# Side-chain changes in a minibinder for a CaMKII association-domain protein

The target is a calcium/calmodulin-dependent protein kinase II (CaMKII) association-domain-containing protein.

Target sequence: MRFVIAATLAFAIVQAQSAAAASSQTCAVVSEADIAKLFDRWNDSLATLNATEVAKNYADDAILLPTLSNKPRLTQAERIDYFAHFLENHPRGNVDSRVIKIGCNSAVDAGTYTFTFKDGSQVPARYTYTYEYKNGTWLISSHHSSMMPEKALAH

Starting binder sequence: MEQFVVDPDASDEEFARQYRRFKRAYRRFLRRYRRRRRRGEAGEADARAAFYYYMMRVNFLSEATRRQ

Every structure and outcome here is a computed prediction, and none was measured in a laboratory.

## Arg48 to Glu, Phe51 to Val, Val58 to Ala, Asn59 to Glu

What do these four changes in the binder's second helix do? The modelled interaction gets much weaker, and the candidate cannot be placed reliably on the target.

In the parent, here the starting design, Phe51 lies against target Thr67, Phe117, Val123, Ala125 and Met147, and Val58 against target Tyr82, His85 and Phe86. Binder Arg48 and Asn59 hydrogen-bond to the target's backbone. Smaller side chains probably underfill both largely nonpolar patches, though no single change can be blamed.

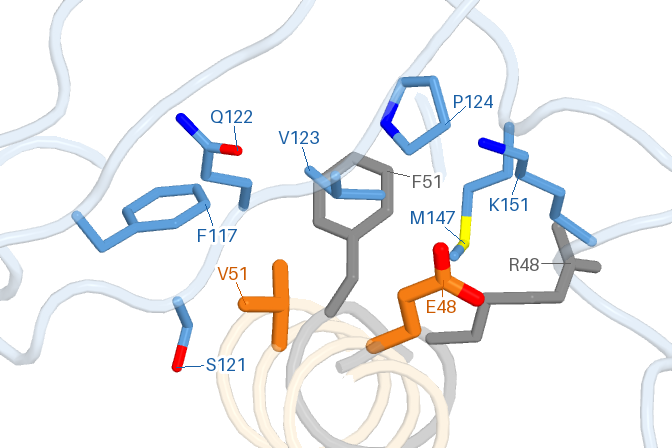
Phe51 to Val and Arg48 to Glu near target Phe117, Val123 and Met147, with old side chains gray, new ones orange and target residues blue. In every panel, a dashed line is a polar contact in that particular model; the discussion ignores those that don't recur across predictions.

## Met56 to Ile

Does a branched side chain suit binder position 56? The change is predicted to be deleterious. Both residues touch target Leu68, but hydrogen bonds elsewhere disappear, from binder Tyr33 to target Ser121 and from binder Glu44 to the backbone of target Ala152. The stiffer isoleucine may shift how the binder sits.

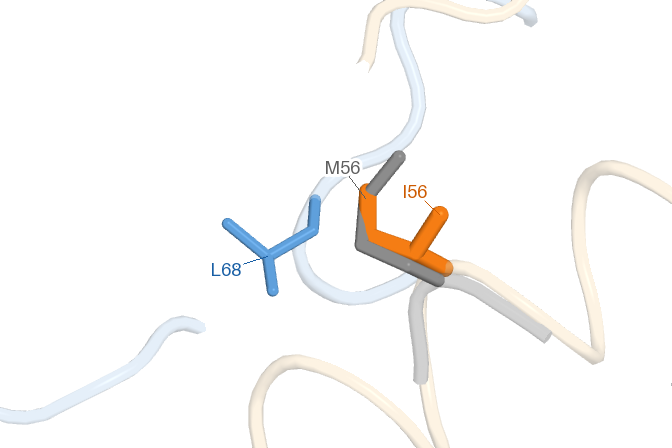
Met56 to Ile beside target Leu68.

## Leu61 to Lys

What happens when binder position 61 gains a positive charge? The modelled interaction gets stronger. Lysine keeps leucine's contact with target His85 and adds a salt bridge to target Glu88, which plausibly outweighs the contact lost between binder Met55 and target Leu68. This candidate becomes the parent.

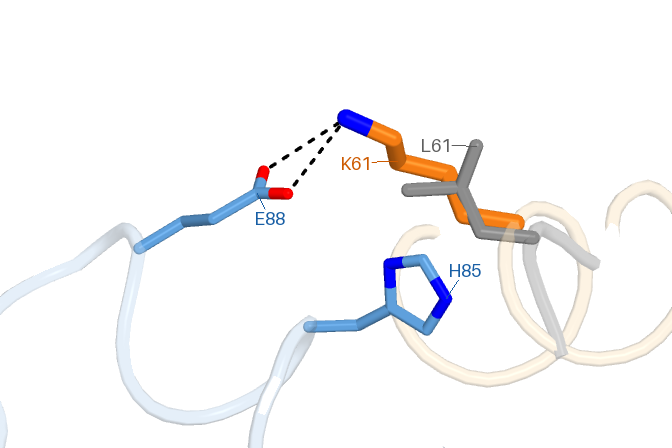
Leu61 to Lys beside target His85 and Glu88.

## Val58 to Lys

How does lysine fare one helical turn earlier? It is computed to be highly unfavorable, leaving no dependable bound structure. The parent's Val58 nestles against target Tyr82, His85 and Phe86, where a long, charged side chain would probably be crowded and cut off from water.

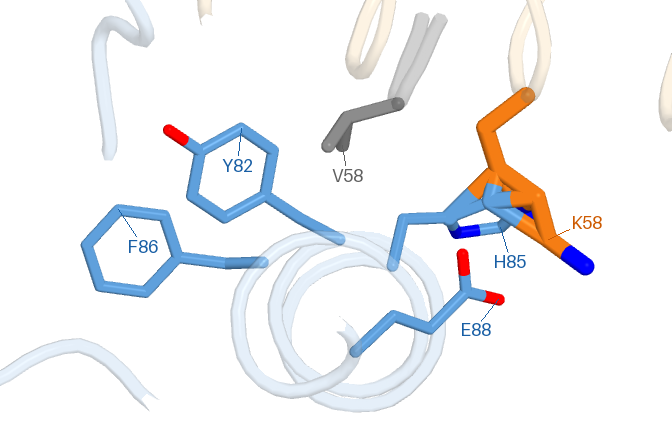
Val58 to Lys near target Tyr82, His85, Phe86 and Glu88.

## Glu44 to Trp, Tyr52 to Thr, Asn59 to Gln, Thr65 to Asn

What follows from these changes along the second helix? Together they are predicted to be severely damaging, and the binder's placement becomes uncertain.

The parent's Tyr52 covers target Leu68 and Met147, while its Asn59 hydrogen-bonds to the backbone of target Thr67 and Leu68. Threonine may be too small for the first role and glutamine too long for the second, but neither is tested alone.

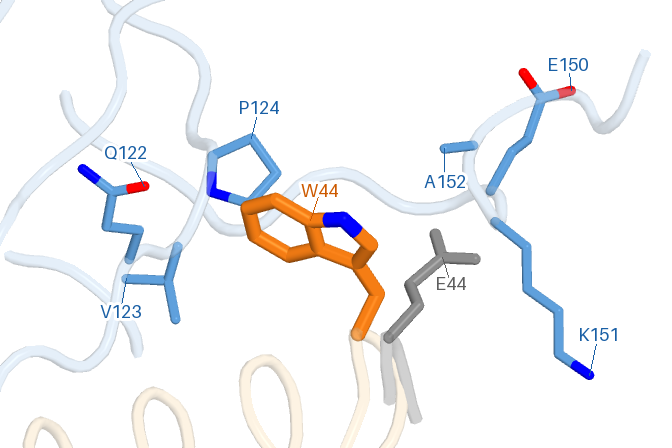
Glu44 to Trp, overlaid on the parent's pose, near target Glu150, Lys151 and Ala152.

## Leu30 to Lys

Does adding a charge to the binder's first helix matter? The modelled interaction gets weaker. Neither residue contacts the target consistently, and binder Arg37 even gains a contact with target Gly120, so the contacts do not explain the result.

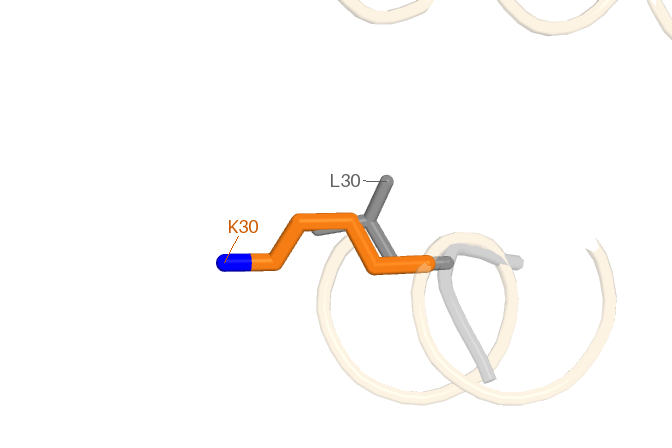
Leu30 to Lys, with no target residue near enough to draw.

## Tyr54 to Arg

How does arginine compare with tyrosine beside target Asp119? This change is predicted to be strongly deleterious.

Arginine keeps the contact with target Phe117, turns a hydrogen bond to Asp119 into a salt bridge, touches target Asn89 and hydrogen-bonds to target Ser121. Binder Met55 also regains target Leu68. However, binder Tyr33 loses its bond to Ser121, and binder Phe51 loses touch with target Ala125. These losses do not clearly account for so large a decline.

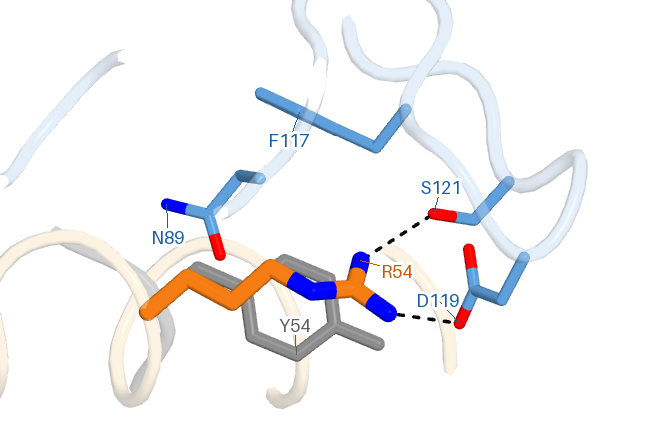
Tyr54 to Arg among target Asn89, Phe117, Asp119 and Ser121.

## Ala47 to Asn, Tyr54 to Arg, Thr65 to Ser

What if the same arginine arrives with two other changes? The combination is predicted to be beneficial and becomes the parent.

Binder Arg54 makes the same contacts as in the previous candidate, and target Ser121 again loses its bond to binder Tyr33, but now meets binder Arg37. Binder Asn47 only grazes the target, as alanine does, and Ser65 keeps threonine's hydrogen bond to target His85. The effect of Arg54 appears to depend on its companions, for reasons the contacts leave unclear.

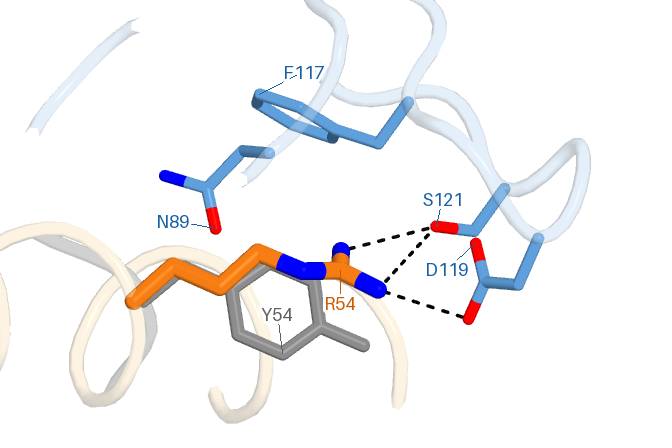
Tyr54 to Arg with target Asn89, Phe117, Asp119 and Ser121.

## Tyr33 to Gln

Can glutamine stand in for binder Tyr33? The swap is computed to be unfavorable. Tyrosine only brushes target Asp119 and Ser121, and glutamine makes no lasting contact. Binder Arg37, however, loses its hydrogen bond to the Asp119 backbone and its contact with Ser121, suggesting that the ring helps position it.

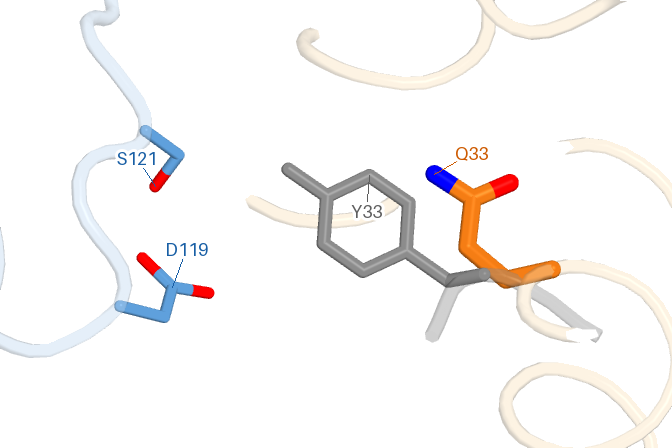
Tyr33 to Gln near target Asp119 and Ser121.

## Asn47 to Ala, Arg48 to Tyr, Arg54 to Tyr

What do two reversions and a ring at binder position 48 bring? The set is predicted to be neutral, so the parent stays.

Tyr48 still touches target Met147 but lacks arginine's bond to the backbone of target Met148. Tyr54 trades the salt bridge with target Asp119 for a hydrogen bond. New hydrogen bonds, from binder Tyr33 to target Ser121 and binder Ser65 to target Asp81, may compensate.

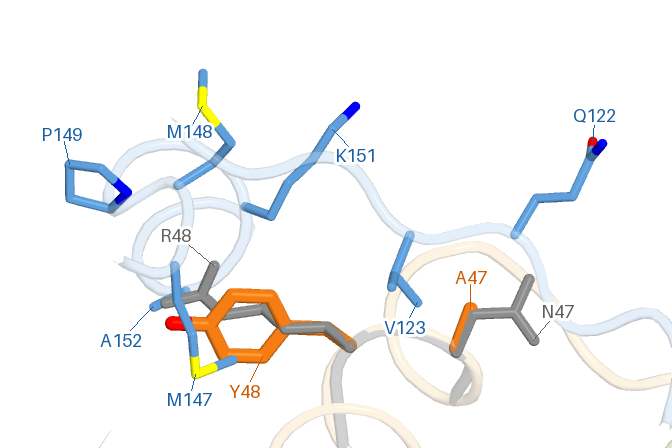
Arg48 to Tyr and Asn47 to Ala near target Gln122, Val123, Met147 and Met148.

## Glu44 to Tyr, Arg57 to Leu, Asn59 to Arg, Lys61 to Thr

What does redistributing charge along the second helix do? The modelled interaction gets far weaker, with no trustworthy arrangement of the complex. The parent's Arg57 and Lys61 both form salt bridges with target Glu88, which leucine and threonine cannot do. Arginine may also fit poorly where binder Asn59 bonds to the target's backbone. Any of the four could contribute.

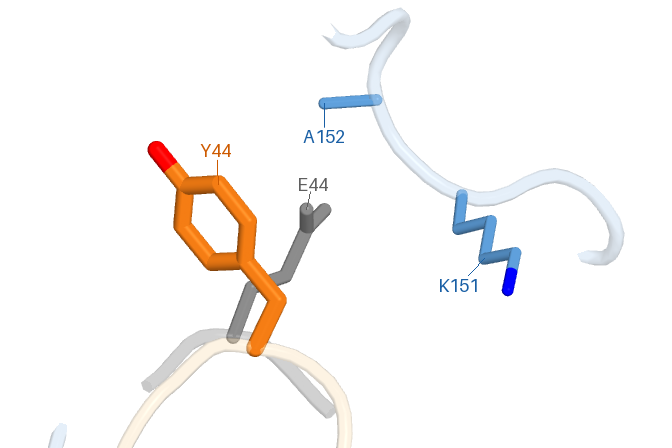
Glu44 to Tyr, overlaid on the parent's pose, near target Lys151 and Ala152.

## Asn47 to Ser, Phe51 to Tyr, Arg57 to Lys

How do three chemically conservative changes fare? They are predicted to be very damaging.

Binder Tyr51 keeps most of phenylalanine's contacts but loses target Ala125, perhaps because its hydroxyl suits this nonpolar patch poorly. Binder Lys57 fails to hold arginine's salt bridge with target Glu88, while position 47 stays marginal. The individual effects cannot be separated.

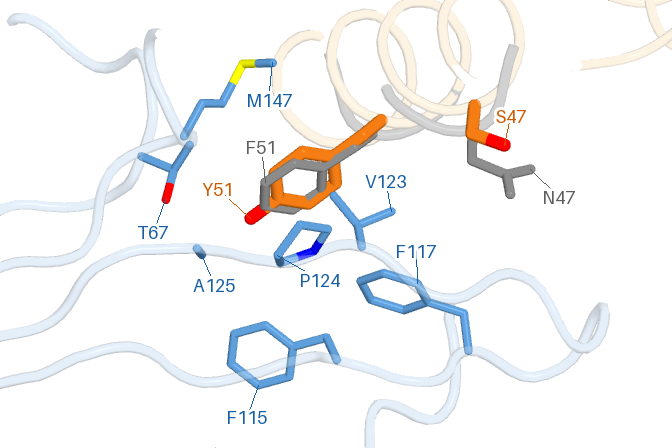
Phe51 to Tyr and Asn47 to Ser near target Phe117, Val123, Ala125 and Met147.

## Glu44 to Pro, Arg48 to Tyr, Ser62 to Thr, Ser65 to His

What comes of altering both ends of the second helix? The result is computed to be unfavorable.

Binder Tyr48 preserves arginine's contacts. Thr62 keeps a hydrogen bond to target Arg73 but exchanges the one to target Asp81 for packing, and His65 bonds to Asp81 instead of target His85. The contacts offer no clear cause, although proline, which lacks a backbone NH, might disturb the helix.

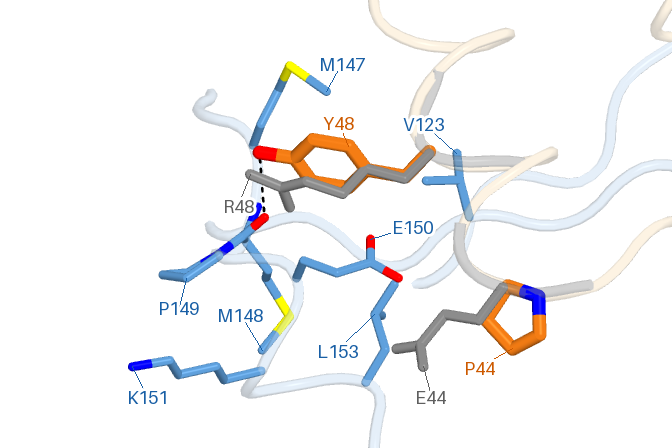
Arg48 to Tyr and Glu44 to Pro near target Met147, Met148, Lys151 and Leu153.

## Gln3 to Asp, Glu44 to Arg, Arg48 to Trp, Arg66 to Asp

What about a large ring combined with three altered charges at the edges? This candidate is predicted to be advantageous, and all four changes are carried forward.

Three binder positions with little previous contact gain salt bridges: Asp3 with target Lys151, Arg44 with target Glu150, and Asp66 with target Lys71, despite the like charge of target Asp81 nearby. Trp48 keeps arginine's contacts with target Met147 and Met148 and spreads across target Glu150, Lys151 and Ala154. Charge pairing and broader packing may both help.

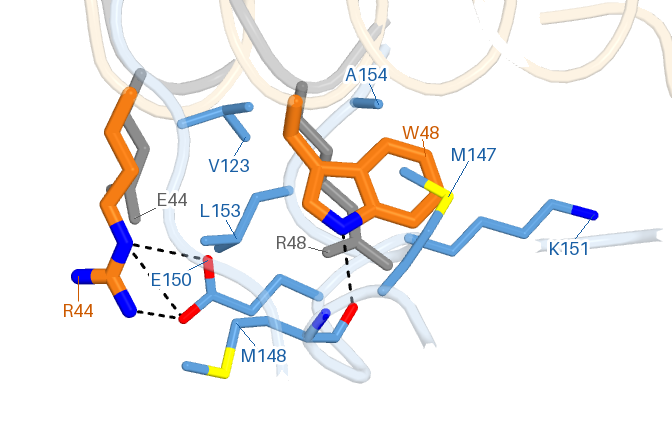
Arg48 to Trp and Glu44 to Arg near target Met147, Glu150, Lys151 and Leu153.

## Lys61 to Thr

What does threonine at binder position 61 do by itself? The modelled interaction gets much weaker, and no reliable binding mode emerges. Lysine rests on target His85 and pairs with target Glu88. Since the starting leucine manages without that salt bridge, threonine's short reach and lower helix propensity probably matter too.

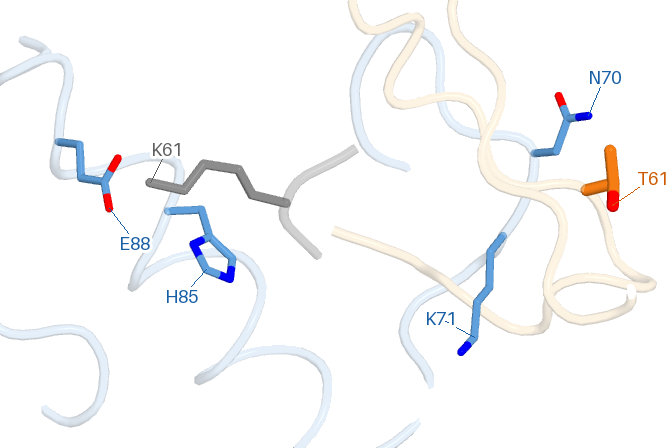
Lys61 to Thr, overlaid on the parent's pose, near target His85 and Glu88.

## Met55 to Tyr

Does an aromatic ring suit binder position 55? It is predicted to be highly deleterious, leaving the bound arrangement in doubt. The parent's flexible methionine fits against target Thr67 and Phe86, where a rigid, wider ring may find too little room.

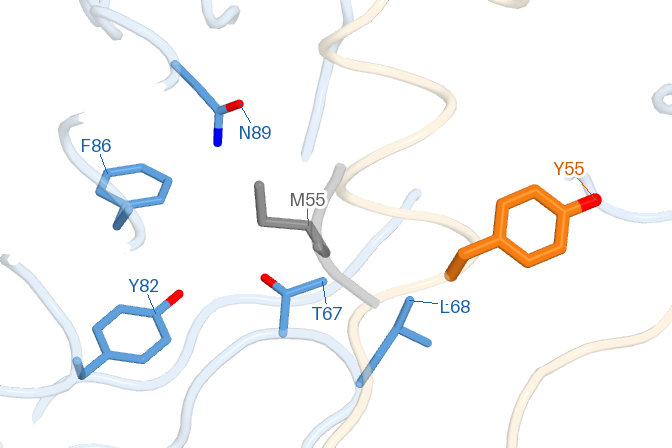
Met55 to Tyr near target Thr67, Leu68, Tyr82 and Phe86.

## The resulting design

The best design overall is the candidate that introduces Asp3, Arg44, Trp48 and Asp66, inheriting Asn47, Arg54, Lys61 and Ser65. Its modelled interaction is much stronger than the starting design's, and its interface is predicted with confidence.

Final binder sequence: MEDFVVDPDASDEEFARQYRRFKRAYRRFLRRYRRRRRRGEAGRADNWAAFYYRMMRVNFKSEASDRQ

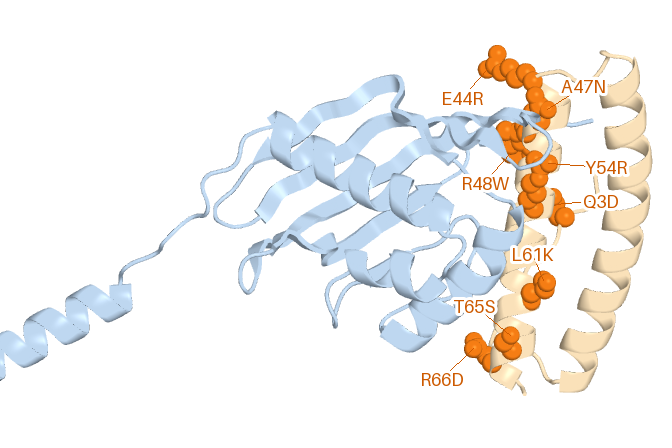
The final complex, with the target pale blue, the binder pale orange and side chains that differ from the start as orange spheres.

## What the predictions favor

The predictions favor a helix with a nonpolar center: binder Phe51 against target Phe117, Val123 and Met147, flexible Met55 and compact Val58 around target Phe86, and Tyr52 and Met56 on target Leu68. Beside these, the best design uses short hydrogen-bonding side chains, Asn59 for the target's backbone and Ser62 for target Arg73 and Asp81.

Around that center, the predictions favor complementary charges, most clearly a long, positive side chain at binder position 61, which joins Arg57 at target Glu88. Acids at binder positions 3 and 66, arginine at 44 and tryptophan at 48 are supported only as a group, and Arg54 only with accompanying changes.

They disfavor lysine at binder position 58, tyrosine at 55, isoleucine at 56 and threonine at 61. They also favor keeping binder Leu30 and Tyr33, although these make little or no direct contact with the target.